The target is bacterial leucine–tRNA ligase.

Target sequence: MKRLIHQSIKKVGEDIEKMRFNTAVSQLMILVNEMEKEEEIPVDDFKILVLLLSPFAPHMAEELWQMLGNKKTITYEPWPKYDESLLKEEEIELVVQVNGKVRDKIKVLADITEDEAKSKALESEKIQKWLDGRAPKKVIYIKGKLVSVVV

Starting minibinder: MKYRLRRILRYIKFLLKFLAEALAAYSDNDEFFIDTKFRRIDDGRLEVILEVKDKNGKVLAKARLEIN

The predicted pose of the binder on its target:
């Protein structure tokens, strides 16, 4: 959640500045959906959401700001600052094997899905070279560690 | 306060869905404006009125939601 909030601060701010309102709204939807999944919603996180929402719904944002106990109008609030170190998605290195031998290593997001990991492993030029036009018989993904291609 | 925030998130989600649909329908190089009003009505209920307007002020789409 903390990383998503900082990513949203940057992305929504940049999208508004460049008049990309559709992508700003899409990012806000992502943030709200993930907040809704939390068991508890910290008030400070919710205040940030209200600040990011304010250019799109200034009257609603003002009402919510006051409900949260703030005495001054939301229009006095600066755009939230973000920590650049929190913008970076965590990457991991996956080993790619062909018939049990390491043939490539790829960098992927730590939360990559099984289907995406297999697809990225097979897209590797090094792996395609080792396959030499052969179709895989089996592709095995071990989360956070490796993709094994059997030919 | 946390149960109130979760209800409010649902209403924000409704607003964002309306905005996304309006942006998809009316973003063909023409400027449009989104006018939102949010006011308290009887017994702490909240009314949200959402309008999409063209540059001439013509209302292209409208939605209303009451929040309990």
């Amino acid at each position: 959640m903390k990383r998503l909030i900082h990513q949203s601060i940057k992305k929504v701010g940049e999208d508004i500045e460049k008049m990309r309102f559709n992508t700003a709204v899409s990012q806000l939807m992502i943030l709200v959906n993930e907040m809704e999944k939390e068991e508890e919603i910290p008030v400070d996180d919710f205040k940030i959401l209200v600040l990011l929402l304010s250019p799109f719904a200034p009257h609603m944002a003002e009402e919510l700001w006051q409900m949260l106990g703030n005495k001054k109008t939301i229009t006095y609030e600066p755009w939230p600052k973000y920590d650049e170190s929190l913008l970076k998605e965590e990457e991991i290195e996956l080993v790619v094997q062909v018939n049990g031998k390491v043939r490539d290593k790829i960098k992927v997001l730590a939360d990559i899905t099984e289907d995406e990991a297999k697809s990225k492993a097979l897209e590797s030029e090094k792996i395609q070279k080792w396959l030499d036009g052969r179709a895989p018989k089996k592709v095995i993904y071990i989360k956070g560690k490796l993709v094994s291609v059997v030919v | 306060m946390k149960y109130r925030l979760r209800r409010i998130l649902r209403y924000i989600k409704f607003l964002l869905k309306f905005l996304a649909e309006a942006l998809a329908a009316y973003s063909d190089n023409d400027e449009f404006f989104i006018d939102t009003k949010f006011r308290r009505i009887d017994d702490g209920r909240l009314e949200v009125i959402l309008e999409v307007k063209d540059k001439n002020g013509k209302v292209l789409a409208k939605a209303r939601l009451e929040i309990n």

Every structure and effect on binding here is a computed estimate, presumably reasonable but never measured.

What happens when the starting binder takes R6Q, L23A and F38V?

Prediction: Affinity falls, and the mutant cannot be placed reliably on the target. Originally, R6 hydrogen-bonds to the target backbone at E36, E38 and E39, L23 rests against target F21, N22 and V25, and F38 meets target H59, M60 and E63. Shortening all three probably weakens several anchors at once. The starting design remains the current lead.

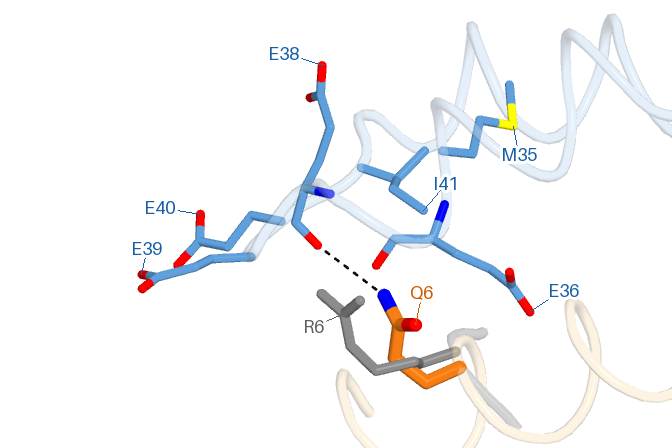
R6Q near target E36, E38 and E39, with the old side chain gray, the new one orange and target residues blue. Dashes in these pictures mark polar contacts in a single prediction; the discussion ignores those that don't recur across predictions.

How does the binder fare with K2N, L15F and D35E?

Prediction: Affinity rises, making this mutant the current lead. Position 2 trades a salt bridge with target E40 for hydrogen bonds to the backbone of E39 and I41. F15 keeps leucine's contacts with target L53 and M60 and adds A57, suggesting that a ring fills this nonpolar patch better. Position 35 makes no lasting contact either way. No substitution can be credited alone.

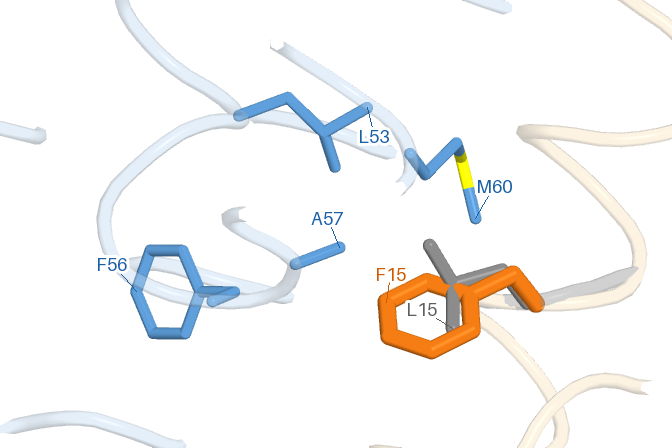
L15F beside target L53, F56, A57 and M60.

What do N2I, F32Y and K37R do to the current lead?

Prediction: They lower affinity and are dropped. I2 lies against target E40, but its hydrocarbon side chain cannot make asparagine's hydrogen bonds. Binder L5 and R6 also lose contact with target I41. Positions 32 and 37 have no stable contact before or after, so N2I is the likeliest cause.

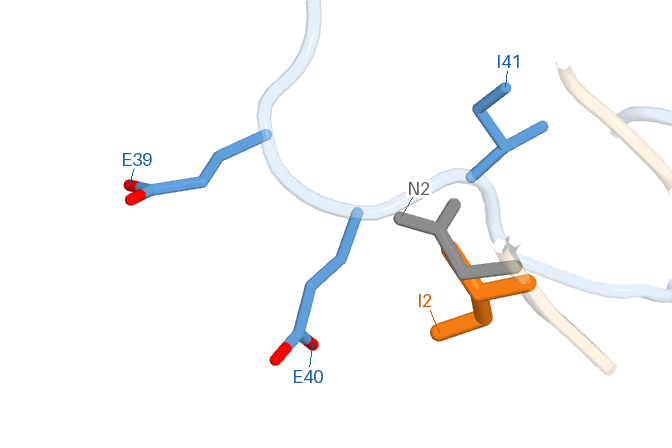
N2I beside target E39, E40 and I41.

What follows from I12N, F15I and L19A in the binder's first helix?

Prediction: Affinity falls sharply, and no dependable complex emerges. In the current lead, I12 touches target L53 and L64, F15 covers target L53, A57 and M60, and L19 meets target V25 and F56. One polar and two smaller side chains plausibly erode this hydrophobic face.

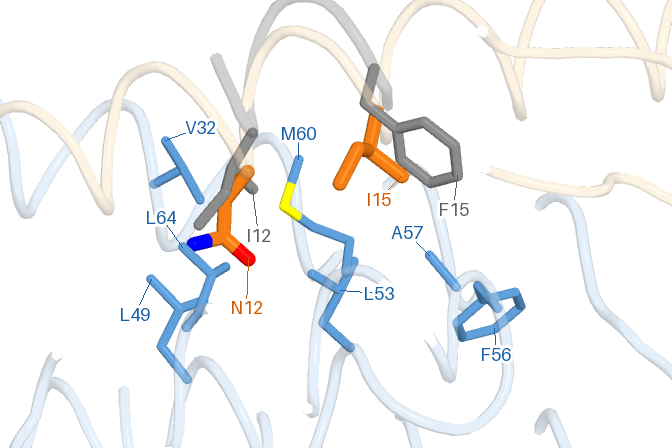
I12N and F15I among target L53, A57, M60 and L64.

How do L16A, K17Q and L19Y affect the same helix?

Prediction: Affinity falls, so the current lead stands. L16 spans target V25, L28 and M29, whereas alanine reaches only M29. Q17 just grazes that methionine, which K17 leans on, and binder N2 loses its hydrogen bonds. Y19 retains target V25 and F56, so lost packing at 16 seems a likelier cause than the tyrosine.

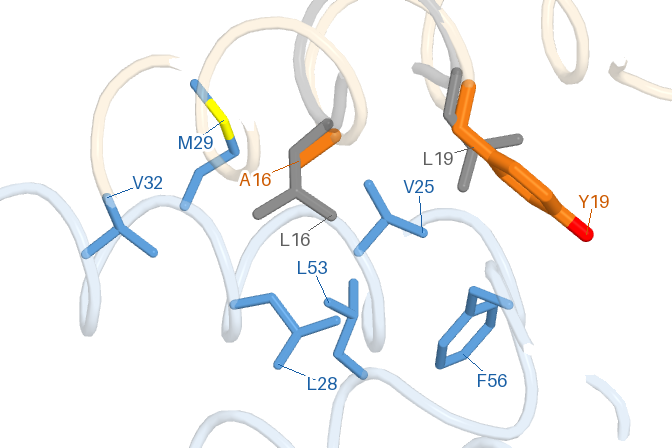
L16A and L19Y with target V25, L28, M29 and F56.

What if the helix carries I8N, L16Q and L19P?

Prediction: There is a large fall in affinity, with no trustworthy binding arrangement. Polar amides replace I8, which contacts target F46, L64 and M67, and L16, which contacts target V25, L28 and M29. Burying amides there is probably costly, and proline may distort the helix where it faces target V25 and F56.

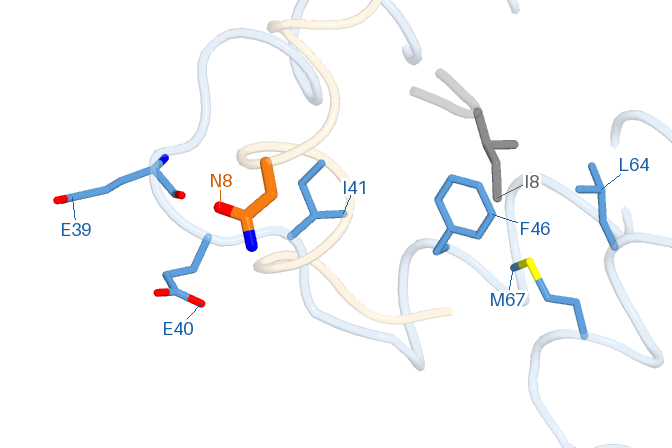
I8N, overlaid on the current lead's pose, near target F46, L64 and M67.

Where do R6N, L9F and A20V take the binder?

Prediction: Affinity goes down. N6 only brushes target E36, giving up arginine's hydrogen bonds to the backbone, and binder N2 and K13 lose hydrogen bonds too. F9 meets the same target residues as leucine (V32, M35, E36, I41 and F46), while V20 sits more firmly against target V25. That extra packing apparently cannot offset the polar losses.

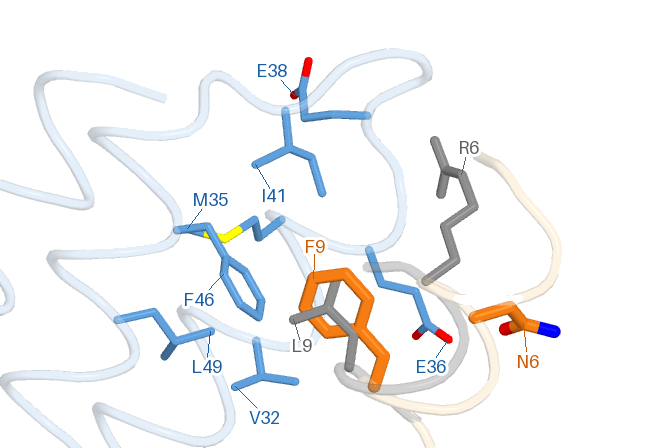
L9F and R6N with target V32, M35, E36, I41 and F46.

What is the effect of N2I, R6K and L19F?

Prediction: This mutant's affinity falls below the current lead's. K6 keeps the positive charge and bonds to the target backbone at E36 and E38, but loses E39 and I41. I2 again touches only target E40, while F19 preserves contact with target V25 and F56. A looser hold on the target's E38–I41 loop is a reasonable explanation.

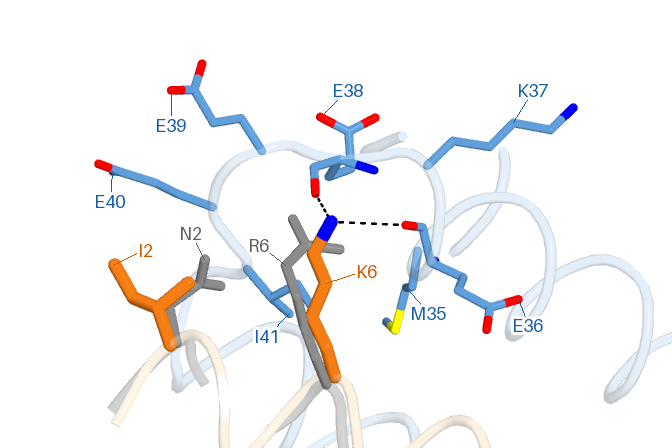
R6K and N2I along target E36, E38, E39, E40 and I41.

How does the current lead respond to I8F, L19Y and V48L?

Prediction: Affinity rises, and all three substitutions carry forward. F8 sets a larger surface against the same target residues, F46, L64 and M67, and Y19 does likewise at V25 and F56. On the binder's second strand, L48 reaches target M60, which valine does not steadily touch. Binder L5 and I12 also gain target V43 and L49, respectively. Fuller hydrophobic packing may explain the rise, though each substitution's share is unknown.

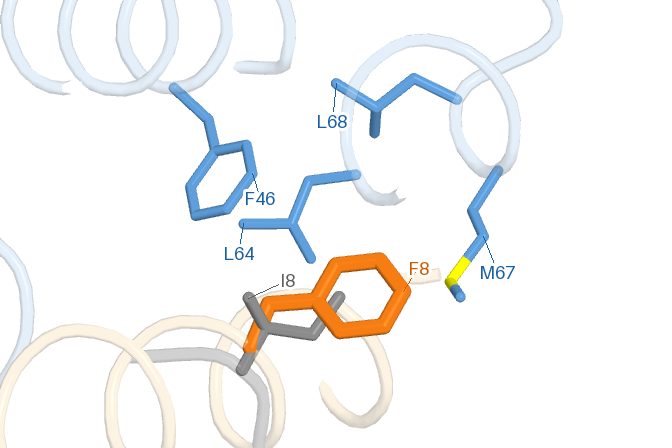
I8F beside target F46, L64, M67 and L68.

What does R40Y do alone, on the binder's first strand?

Prediction: Affinity is about level, and R40 stays. A salt bridge to target E63 gives way to glancing contact with E63 and M67, suggesting that this charge pair contributes little.

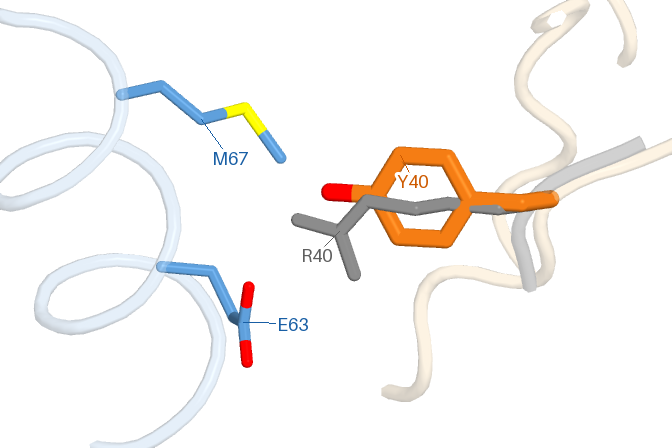
R40Y near target E63 and M67.

What comes of F8V, F15Y and L23V?

Prediction: Affinity drops steeply. V8 loses target M67, V23 loses target F21 and N22, and binder N2 lets go of the target loop. Y15 gains a hydrogen bond to the backbone of target F56 but no longer touches L53. The new bond seemingly cannot repay the packing lost along the helix.

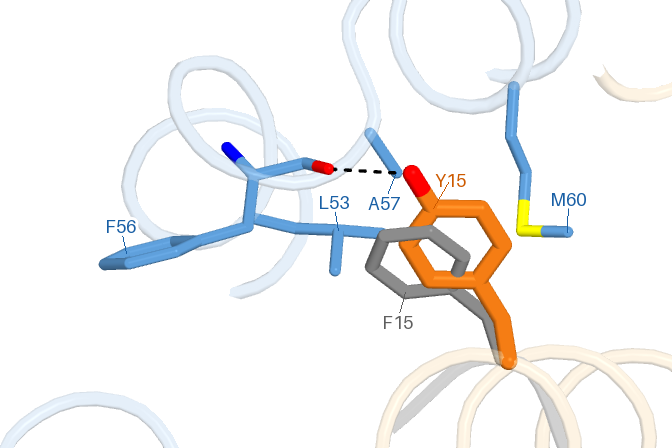
F15Y among target L53, F56, A57 and M60.

How do R4F, Y19L and L50N play out?

Prediction: Affinity falls. R4 hydrogen-bonds to the backbone of target M67, whereas F4 finds no steady partner. L19 still meets target V25 and F56. Position 50 has no stable target contact, but asparagine might unsettle the binder's sheet, since strand residues T36, F38 and L46 all lose contacts. The cause remains unresolved.

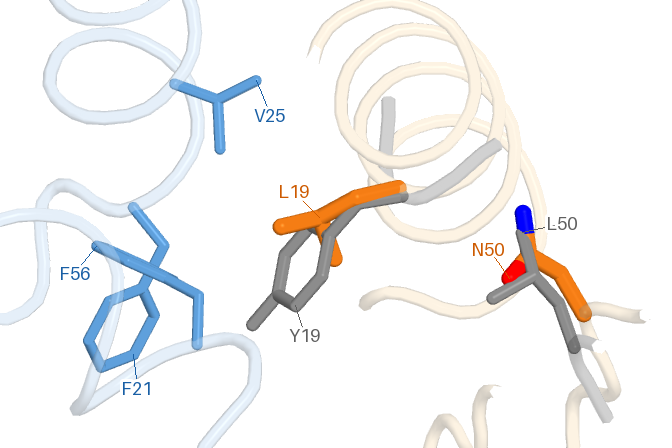
Y19L and L50N, with target F21, V25 and F56.

And what about R4M by itself?

Prediction: Affinity hardly moves, and the current lead keeps R4. Methionine gives up the hydrogen bond and only skims target M67 and L68. That bond therefore looks dispensable, and its loss is unlikely to explain the previous mutant.

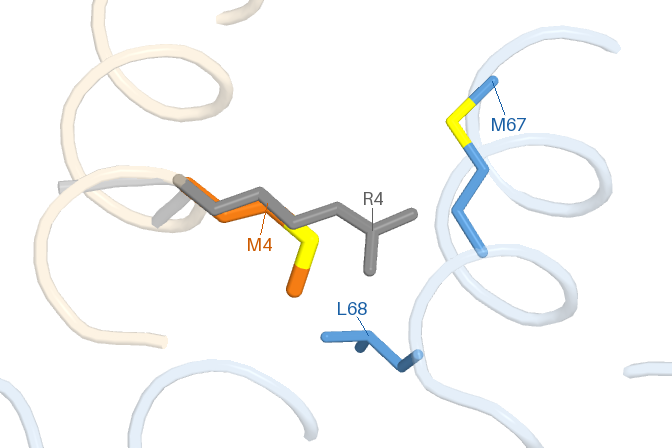
R4M near target M67 and L68.

What does T36A change on the binder's first strand?

Prediction: Affinity rises, and this mutant becomes the current lead. Both residues lie against target M60 and hydrogen-bond to its backbone, with alanine using its own backbone to do so. The gain belongs to this lone substitution, perhaps because a smaller side chain lets the strand settle more comfortably.

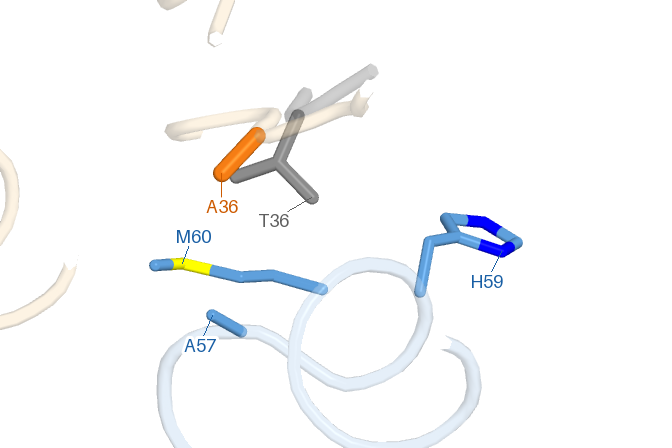
T36A beside target A57, H59 and M60.

How does the binder do with F15H, L23M and F38I?

Prediction: Affinity falls a long way. H15 keeps target A57 and M60 but loses L53 and F56. I38 retains only target L64, giving up M60, E63 and M67, while M23 preserves target F21 and N22. Losing the two broad, nonpolar phenyl rings probably does most of the damage.

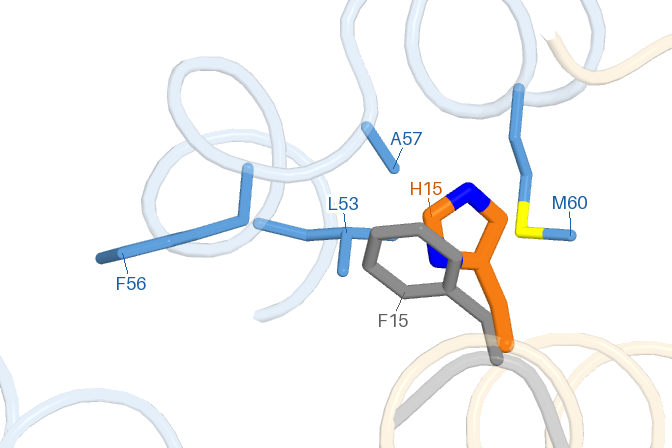
F15H with target L53, F56, A57 and M60.

What results from N2F, L16H and A36I?

Prediction: Affinity falls heavily, leaving the binder's placement uncertain. F2 lacks the amide that bonds to target E39 and I41. H16 brings a polar ring to the position facing target V25, L28 and M29, and I36 adds bulk where alanine fits against target M60. Any of these could contribute.

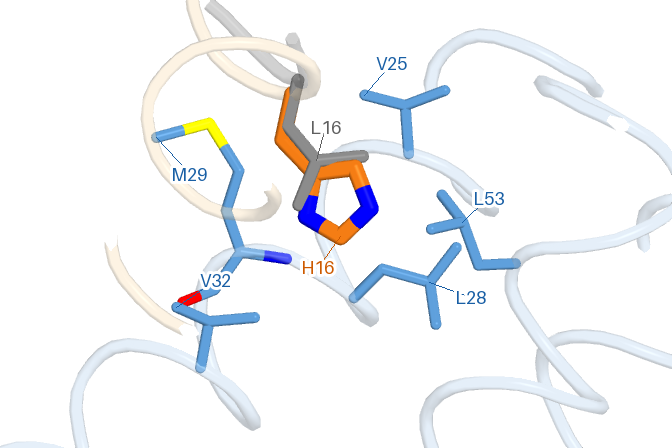
L16H near target V25, L28 and M29.

The best design overall carries K2N, I8F, L15F, L19Y, D35E, T36A and V48L. Its predicted affinity is far above the starting binder's, and its interface is modelled with confidence.

Final sequence: MNYRLRRFLRYIKFFLKFYAEALAAYSDNDEFFIEAKFRRIDDGRLELILEVKDKNGKVLAKARLEIN

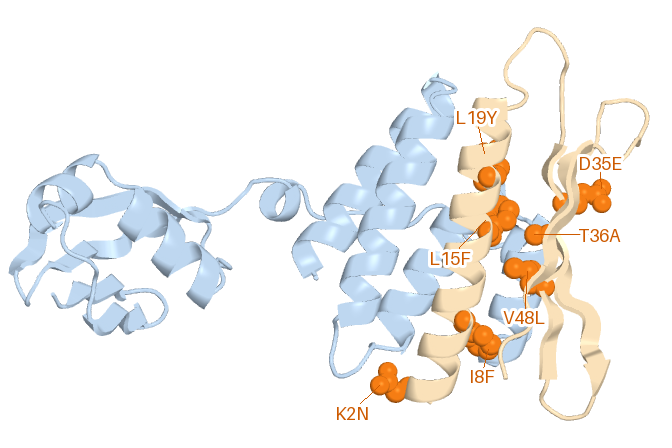
The final complex, with the target pale blue, the binder pale orange and side chains that differ from the start as orange spheres.

For this target, the predictions favor a binder helix with a continuous hydrophobic face. L5, F8, L9 and I12 gather around target F46, and F15 covers target L53, F56, A57 and M60. Further along, L16 and Y19 meet target V25, and L23 reaches target F21 and N22. Phenylalanine at 8 and 15 and tyrosine at 19 appear in improved mutants, though always alongside other substitutions.

Near the start of the helix, the predictions favor side chains that hydrogen-bond to the target's backbone between E36 and I41, as N2 and R6 do. On the binder's strands, they favor a small alanine at 36 and the larger hydrophobic F38 and L48 around target M60. The binder's arginines at 4 and 40 seem to matter little.

The changes to avoid, judging from combined substitutions, are smaller or more polar side chains at binder positions 8, 12, 15 and 16, shorter ones at 23 and 38, proline within the helix, and anything that sacrifices the hydrogen bonds from positions 2 and 6.